# Mutating a nanobody against a DUF1657 protein

The surface this nanobody covers is mostly helical: an acid-rich stretch, a smaller patch near the target's N-terminus, and a C-terminal tail bearing aromatic side chains. The target is a DUF1657 domain-containing protein from Syntrophomonadaceae.

Target sequence: MNSQTLLNNALAHLGELDELFSDLASRSEHQVQRSDYLGYQGQIKQMQERLSMDLDNIDDTETFTMSLDKW

Starting nanobody: QVQLVESGGGLVQAGGSLRLSCAASGSFSRILKMGWYRQAPGKQREVVATSASYYPPKYADSVKGRFTISRDNDKNTVDLQMNNLKPEDTADYYCRASVLLPNGYADRYWGQGTQVTVSS

Co-folded model of the target and the binder:
């Protein structure tokens, strides 16, 4: 399994986990617990952005020559 | 699945200003990152500015202090305010977006480009 496939699989799992924490937050009656679940979603979204940037860097070797700051 | 449409290009005199806009539409869960690239005739395409939700915006050194990227997540748009334009800013400007697709995968899309010409 190549890095592109691993990154996309990780992104998909993070998306599933984000949905679970969304559901847990919506069912939580305690504000501290709900706040923790929302905080985990924020961390997941940040990881999704980072992994997407890593995925972009892999693709650039095939499509064109660019002077890139890494996405 | 996803379309990016740029607008706002044109002809402007040196020292002038333009505002580019790019709108994303189609089937996606969330926009992860949006940005602007440019390509002048005979040159490689280069990154101009990028905007992401959890990271500060990044700019090419040649445009810092003159260009400002801004993003509207509700409208799925990214704008590039270009001030104090110089002839060397003449290029085709392209919008690019990284999106999270409904299947959970990320993918990247390009717009068709908009021409900016800065006359002296």

All structures and binding effects here are computed, and none has been tested experimentally. Each step mutates the template, the best design so far. Numbering is sequential along each chain rather than following an antibody scheme.

## Step 1: Y54Q

Can glutamine replace this CDR2 tyrosine?

Result: Predicted affinity is lower. Binder Tyr54 lies against target Lys45, Gln46 and Glu49, with a backbone hydrogen bond to Glu49. The mutant cannot be placed reliably, so its contacts are unknown.

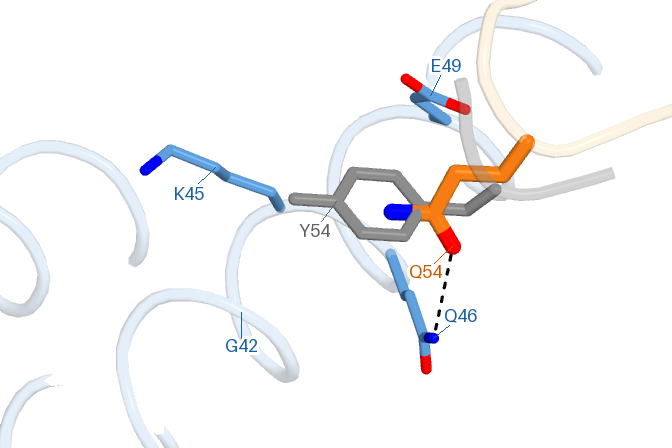
Y54Q near target Lys45, Gln46 and Glu49, with the old side chain gray, the new one orange and target residues blue. Here and below, any dashes link polar atoms that lie close in one sampled model; a bond that most other predictions lack is treated as absent in the text.

## Step 2: L32M, Y55I and R108K

What happens when all three CDRs change conservatively?

Result: The trio comes out behind in the prediction. In the template, Leu32 touches target Gln48, Tyr55 covers target Gln46, Glu49 and Met53, and Arg108 pairs with target Asp56 and Asp59. With no dependable mutant structure, blame cannot be divided.

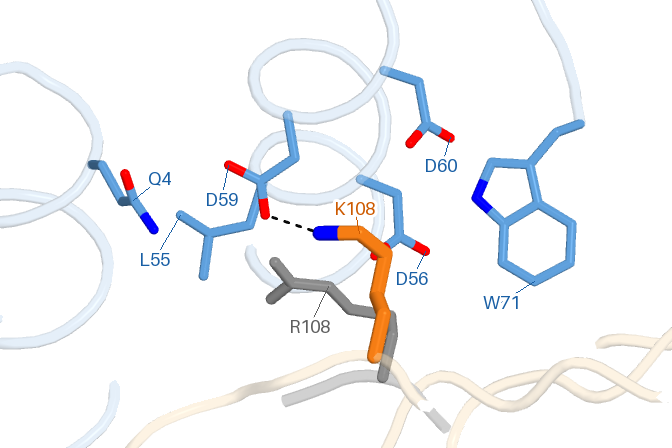
R108K near target Asp56, Asp59 and Asp60.

## Step 3: L32N

Does a polar residue suit this CDR1 position?

Result: The mutation is predicted to be damaging. Asparagine's placement is uncertain, but it offers less nonpolar surface than leucine to rest against target Gln48.

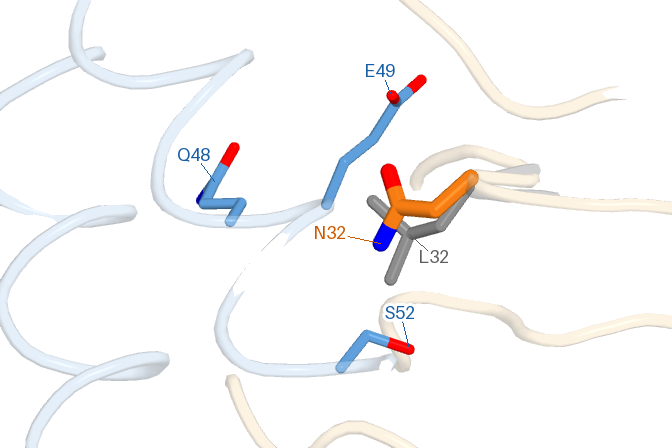
L32N overlaid on the template's pose, near target Gln48, Glu49 and Ser52.

## Step 4: G104A

What does one added methyl group do in CDR3?

Result: It lowers predicted affinity, leaving the docking unresolved. Binder Gly104 makes a backbone-to-backbone hydrogen bond with target Ala12, a close approach that may depend on glycine's size or flexibility.

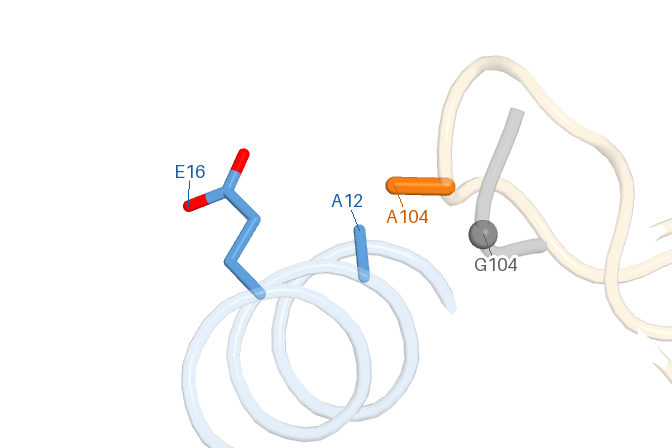
G104A near target Ala12 and Glu16.

## Step 5: Y54R

Would a positive charge suit the spot beside target Glu49?

Result: Arginine comes out behind in the prediction. It could in principle pair with that acid, but the tyrosine also contacts positively charged target Lys45. No trustworthy model settles the matter.

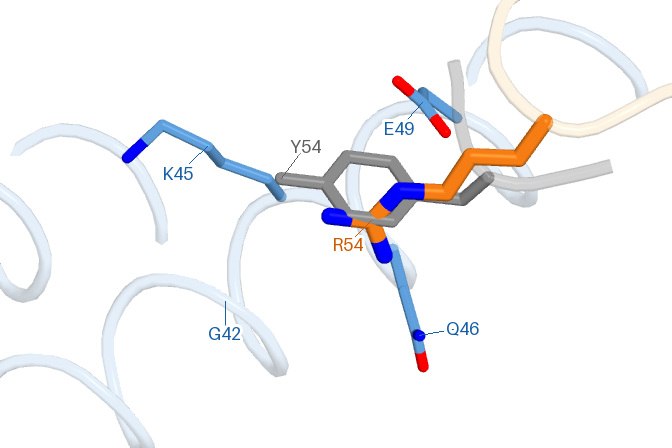
Y54R near target Lys45, Gln46 and Glu49.

## Step 6: L32K, Y55F and Y59H

How do one CDR1 and two CDR2 mutations combine?

Result: Predicted affinity falls, and the binding mode is unclear. Binder position 32 gains a charge beside target Gln48, Tyr55 loses its hydroxyl, and Tyr59 only grazed target Asp69 beforehand. Their effects cannot be separated.

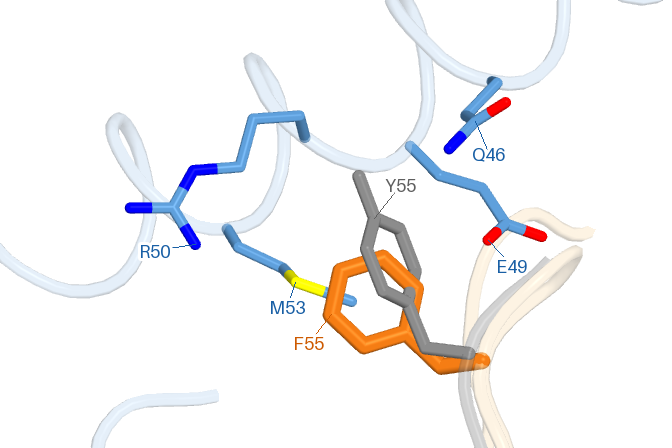
Y55F overlaid on the template's pose, near target Gln46, Glu49, Arg50 and Met53.

## Step 7: D107E

Does lengthening an acidic CDR3 side chain matter?

Result: It is predicted to be advantageous, and this design becomes the template. Neither residue keeps steady contact with the target. Elsewhere, binder Arg30 gains a hydrogen bond to the backbone of target Lys45, and binder Arg96 a salt bridge to target Asp60, suggesting an indirect effect.

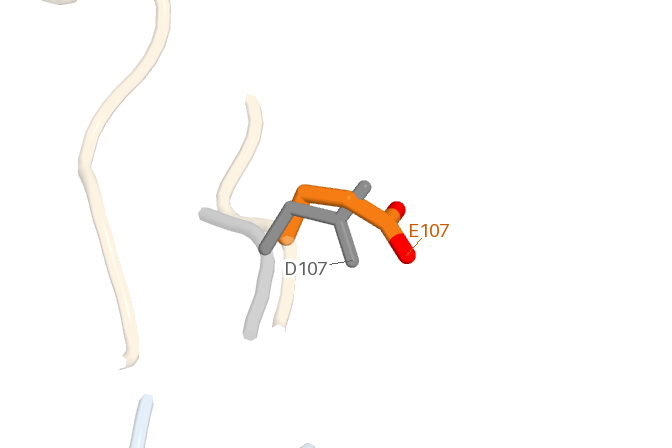
D107E, with no target residue close enough to draw.

## Step 8: A52R

How does arginine fare in place of this CDR2 alanine?

Result: Predicted affinity is much lower. Binder Ala52 just brushes target Glu49 and Met53. Arginine may be too bulky there, though the mutant model is too uncertain to confirm it.

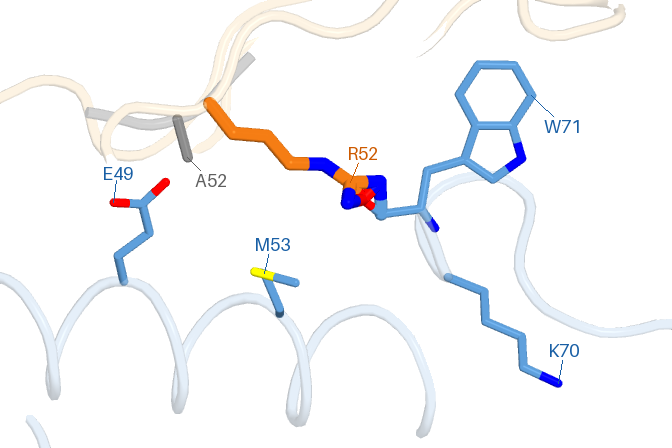
A52R near target Glu49, Met53 and Trp71.

## Step 9: R30H, Y105R and R108N

What if two arginines go and another arrives?

Result: The set comes out far behind in the prediction, without a reliable arrangement. Three anchors change at once: binder Arg30 on target Lys45 and Gln48, Tyr105 on target Asn8, Asn9 and Ala12, and Arg108 on target Asp56 and Asp59.

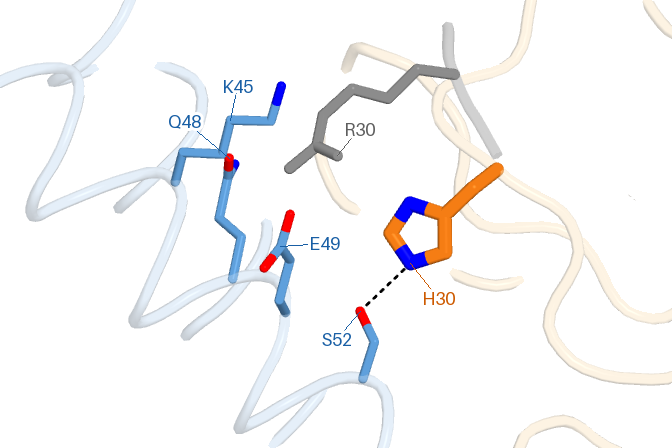
R30H near target Lys45, Gln48 and Glu49.

## Step 10: S53Y, Y54R and S98N

Can larger residues replace two serines while Y54R returns?

Result: The combination is predicted to be very damaging. In the template, the backbones of Ser53 and Tyr54 bond to target Glu49, and Ser98 bonds to target Asp56. Crowding is plausible, but the new contacts are unresolved.

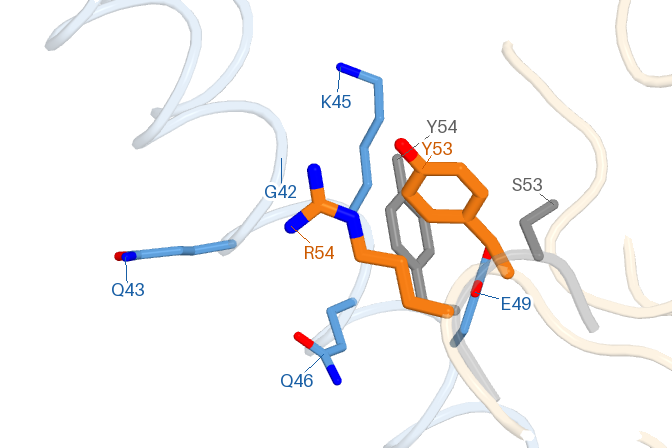
S53Y and Y54R near target Lys45, Gln46 and Glu49.

## Step 11: R30D, S53N and K58H

What follows from making the binder less positive?

Result: Predicted affinity drops sharply, and no clear docking emerges. Binder Arg30 had bonded to target Lys45 and Gln48, Ser53 to target Glu49, and Lys58 to target Trp71. Added negative charge may suit this acidic surface poorly.

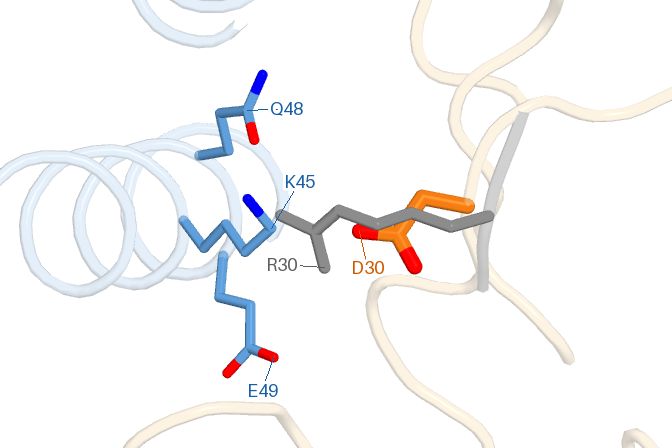
R30D overlaid on the template's pose, near target Lys45, Gln48 and Glu49.

## Step 12: Y54W, K58R and S98G

How do two enlargements combine with a glycine?

Result: They finish far behind in the prediction, with uncertain placement. Glycine lacks the hydroxyl that binder Ser98 offers target Asp56, while the other mutations add bulk where the template meets target Glu49 and Trp71. Any could contribute.

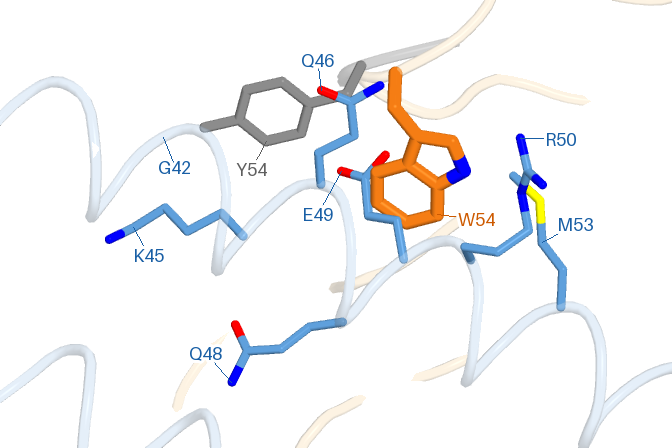
Y54W overlaid on the template's pose, near target Lys45, Gln46 and Glu49.

## Step 13: G104D

Can an acid replace the CDR3 glycine?

Result: Aspartate is predicted to be damaging. It rests on target Gly15, but the backbone bond to target Ala12 disappears, as does binder Lys33's packing on target Met53. As with alanine, a side chain may disturb the loop's approach.

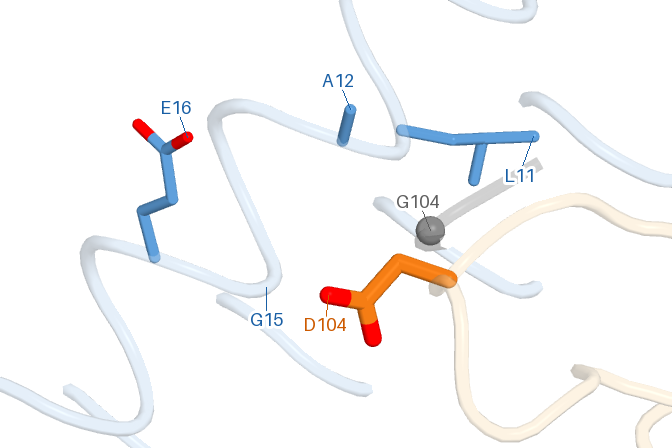
G104D near target Ala12, Gly15 and Glu16.

## Step 14: R30I, N103Y and G104T

What do isoleucine in CDR1 and a bulkier CDR3 do?

Result: Predicted affinity is far lower, and the complex is poorly defined. Isoleucine cannot reproduce binder Arg30's side-chain hydrogen bonding, and both CDR3 mutations add bulk by target Ala12. None is isolated here.

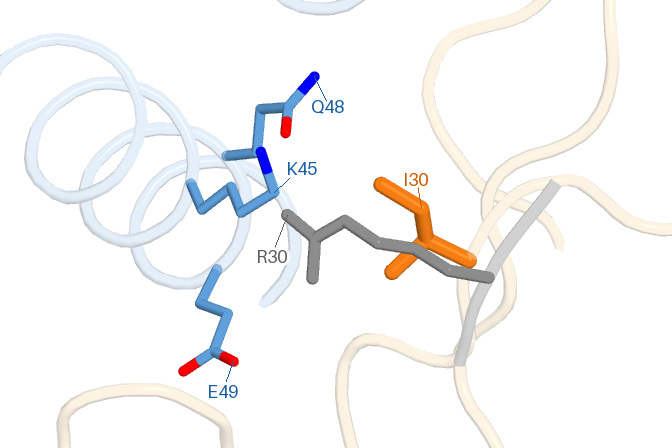
R30I overlaid on the template's pose, near target Lys45, Gln48 and Glu49.

## Step 15: R30Y

Can tyrosine stand in for this CDR1 arginine?

Result: This single mutation is predicted to be highly damaging. Its contacts are undetermined, but arginine's flexible reach and multiple hydrogen-bond donors probably suit target Lys45's backbone and Gln48 better than a rigid ring does.

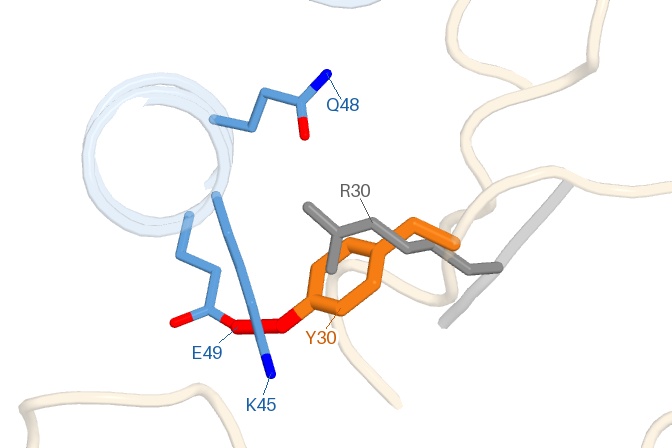
R30Y near target Lys45, Gln48 and Glu49.

## Step 16: K33T, Y54Q and L101G

What happens when Y54Q joins two other reductions in size?

Result: The trio comes out far ahead in the prediction and becomes the template, retaining D107E.

Binder Lys33 had touched target Met53 and Trp71 and formed a salt bridge with Asp56. Threonine instead sits against Ser52 and Met53 and hydrogen-bonds to Asp56. Binder Gln54 keeps the tyrosine's contacts with target Gln46 and Glu49 but leaves Lys45. Binder position 101 has no steady contact before or after.

Elsewhere, binder Tyr37 gains packing and a hydrogen bond with target Asp60, and Ala52 settles on target Met53. Binder Arg30's bond to target Lys45, Arg96's bridge to target Asp60 and Arg108's packing on target Asp56 are lost.

Smaller side chains may let the surfaces fit more closely. No single mutation earns the credit, and since Y54Q alone fell behind on the starting design, its effect may depend on context.

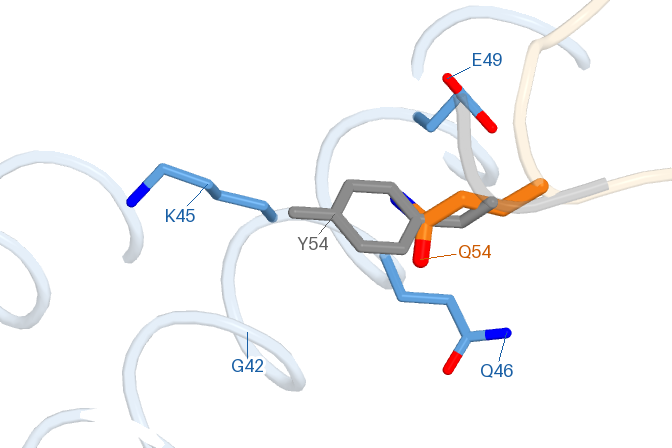
Y54Q near target Lys45, Gln46 and Glu49.

## Step 17: S53L, N103G and G104L

How do two leucines and a relocated glycine fare?

Result: Predicted affinity is much lower, and the binder shifts. Its Leu53 keeps the backbone bond to target Glu49 but loses serine's additional hydrogen bond. Binder Gly103 makes no lasting contact, while Leu104 meets target Gly15 and Glu16, where glycine had skimmed Asn8, Leu11 and Ala12. Binder Arg96 regains target Asp60, but Ala52 loses its packing on target Met53.

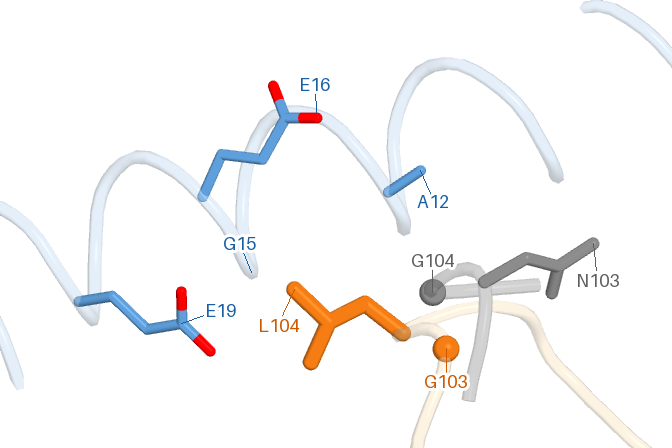
G104L and N103G near target Ala12, Gly15 and Glu16.

## Step 18: L32V

Will a shorter hydrophobic residue serve in CDR1?

Result: Valine is predicted to be strongly damaging. Binder Leu32 spans target Gln48 and Ser52, whereas valine touches Glu49 and Ser52. Leucine's particular shape seems to matter, since every replacement tried has fallen behind.

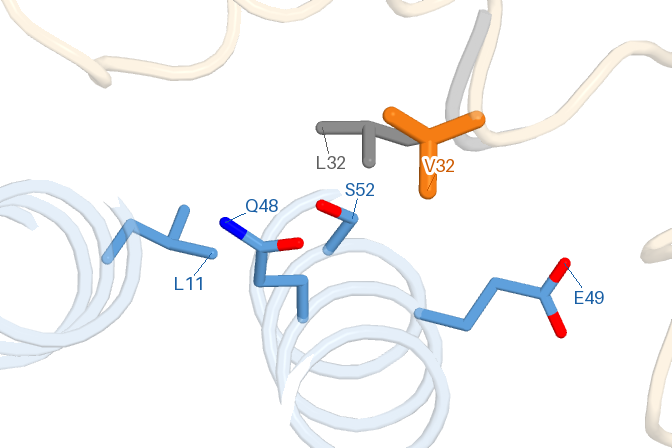
L32V near target Gln48, Glu49 and Ser52.

## Step 19: R108K

Is one positive side chain equivalent to another here?

Result: Lysine comes out behind in the prediction. It still rests on target Asp59 but loses arginine's salt bridges to Asp59 and Asp60, although binder Arg96 picks up Asp60. Arginine's broad guanidinium group probably spans the two acids better.

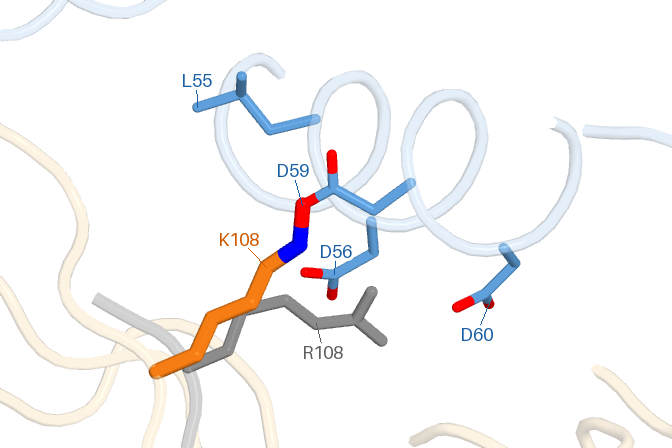
R108K near target Asp56, Asp59 and Asp60.

## The resulting design

The best design comes from step 16 and carries K33T, Y54Q, L101G and D107E. Its predicted affinity is far higher than the start's, and its interface is modelled with confidence.

Final sequence: QVQLVESGGGLVQAGGSLRLSCAASGSFSRILTMGWYRQAPGKQREVVATSASQYPPKYADSVKGRFTISRDNDKNTVDLQMNNLKPEDTADYYCRASVLGPNGYAERYWGQGTQVTVSS

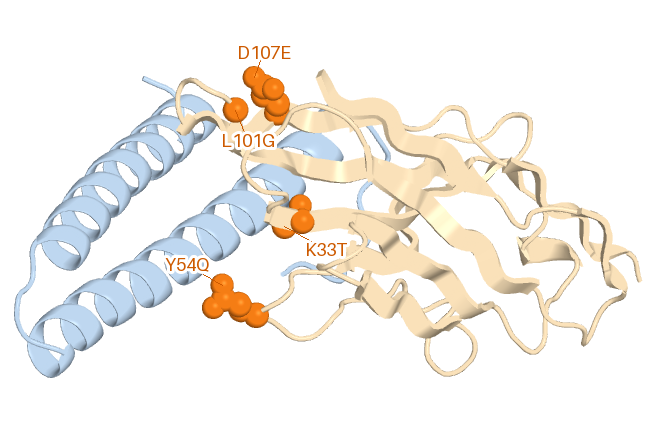
The whole final complex, with the target pale blue, the binder pale orange and side chains that differ from the start as orange spheres.

## What this target wants

The predictions favor arginines and hydroxyl groups facing the target's acids. Binder Arg108 bridges Asp59 and Asp60, Tyr37 bonds to Asp60, and Arg96, Thr33 and Ser98 converge on Asp56.

From target Lys45 to Met53, they favor binder Arg30 for hydrogen bonding, Leu32 for shape, compact Ala52 and Ser53, and Tyr55 for broad packing. Thr33 and Gln54 are supported only together with Gly101.

On the target's N-terminal helix, the models favor binder Tyr105 against Asn8, Asn9 and Ala12, with glycine beside it at 104. At the tail, binder Trp110 and Tyr37 cover target Phe64, while Thr50, Ala52 and Lys58 meet target Trp71, though most of these contacts were never probed individually.

The predictions argue against replacing binder Arg30 or Leu32, putting arginine at 52, adding a side chain at 104, or exchanging Arg108 for lysine.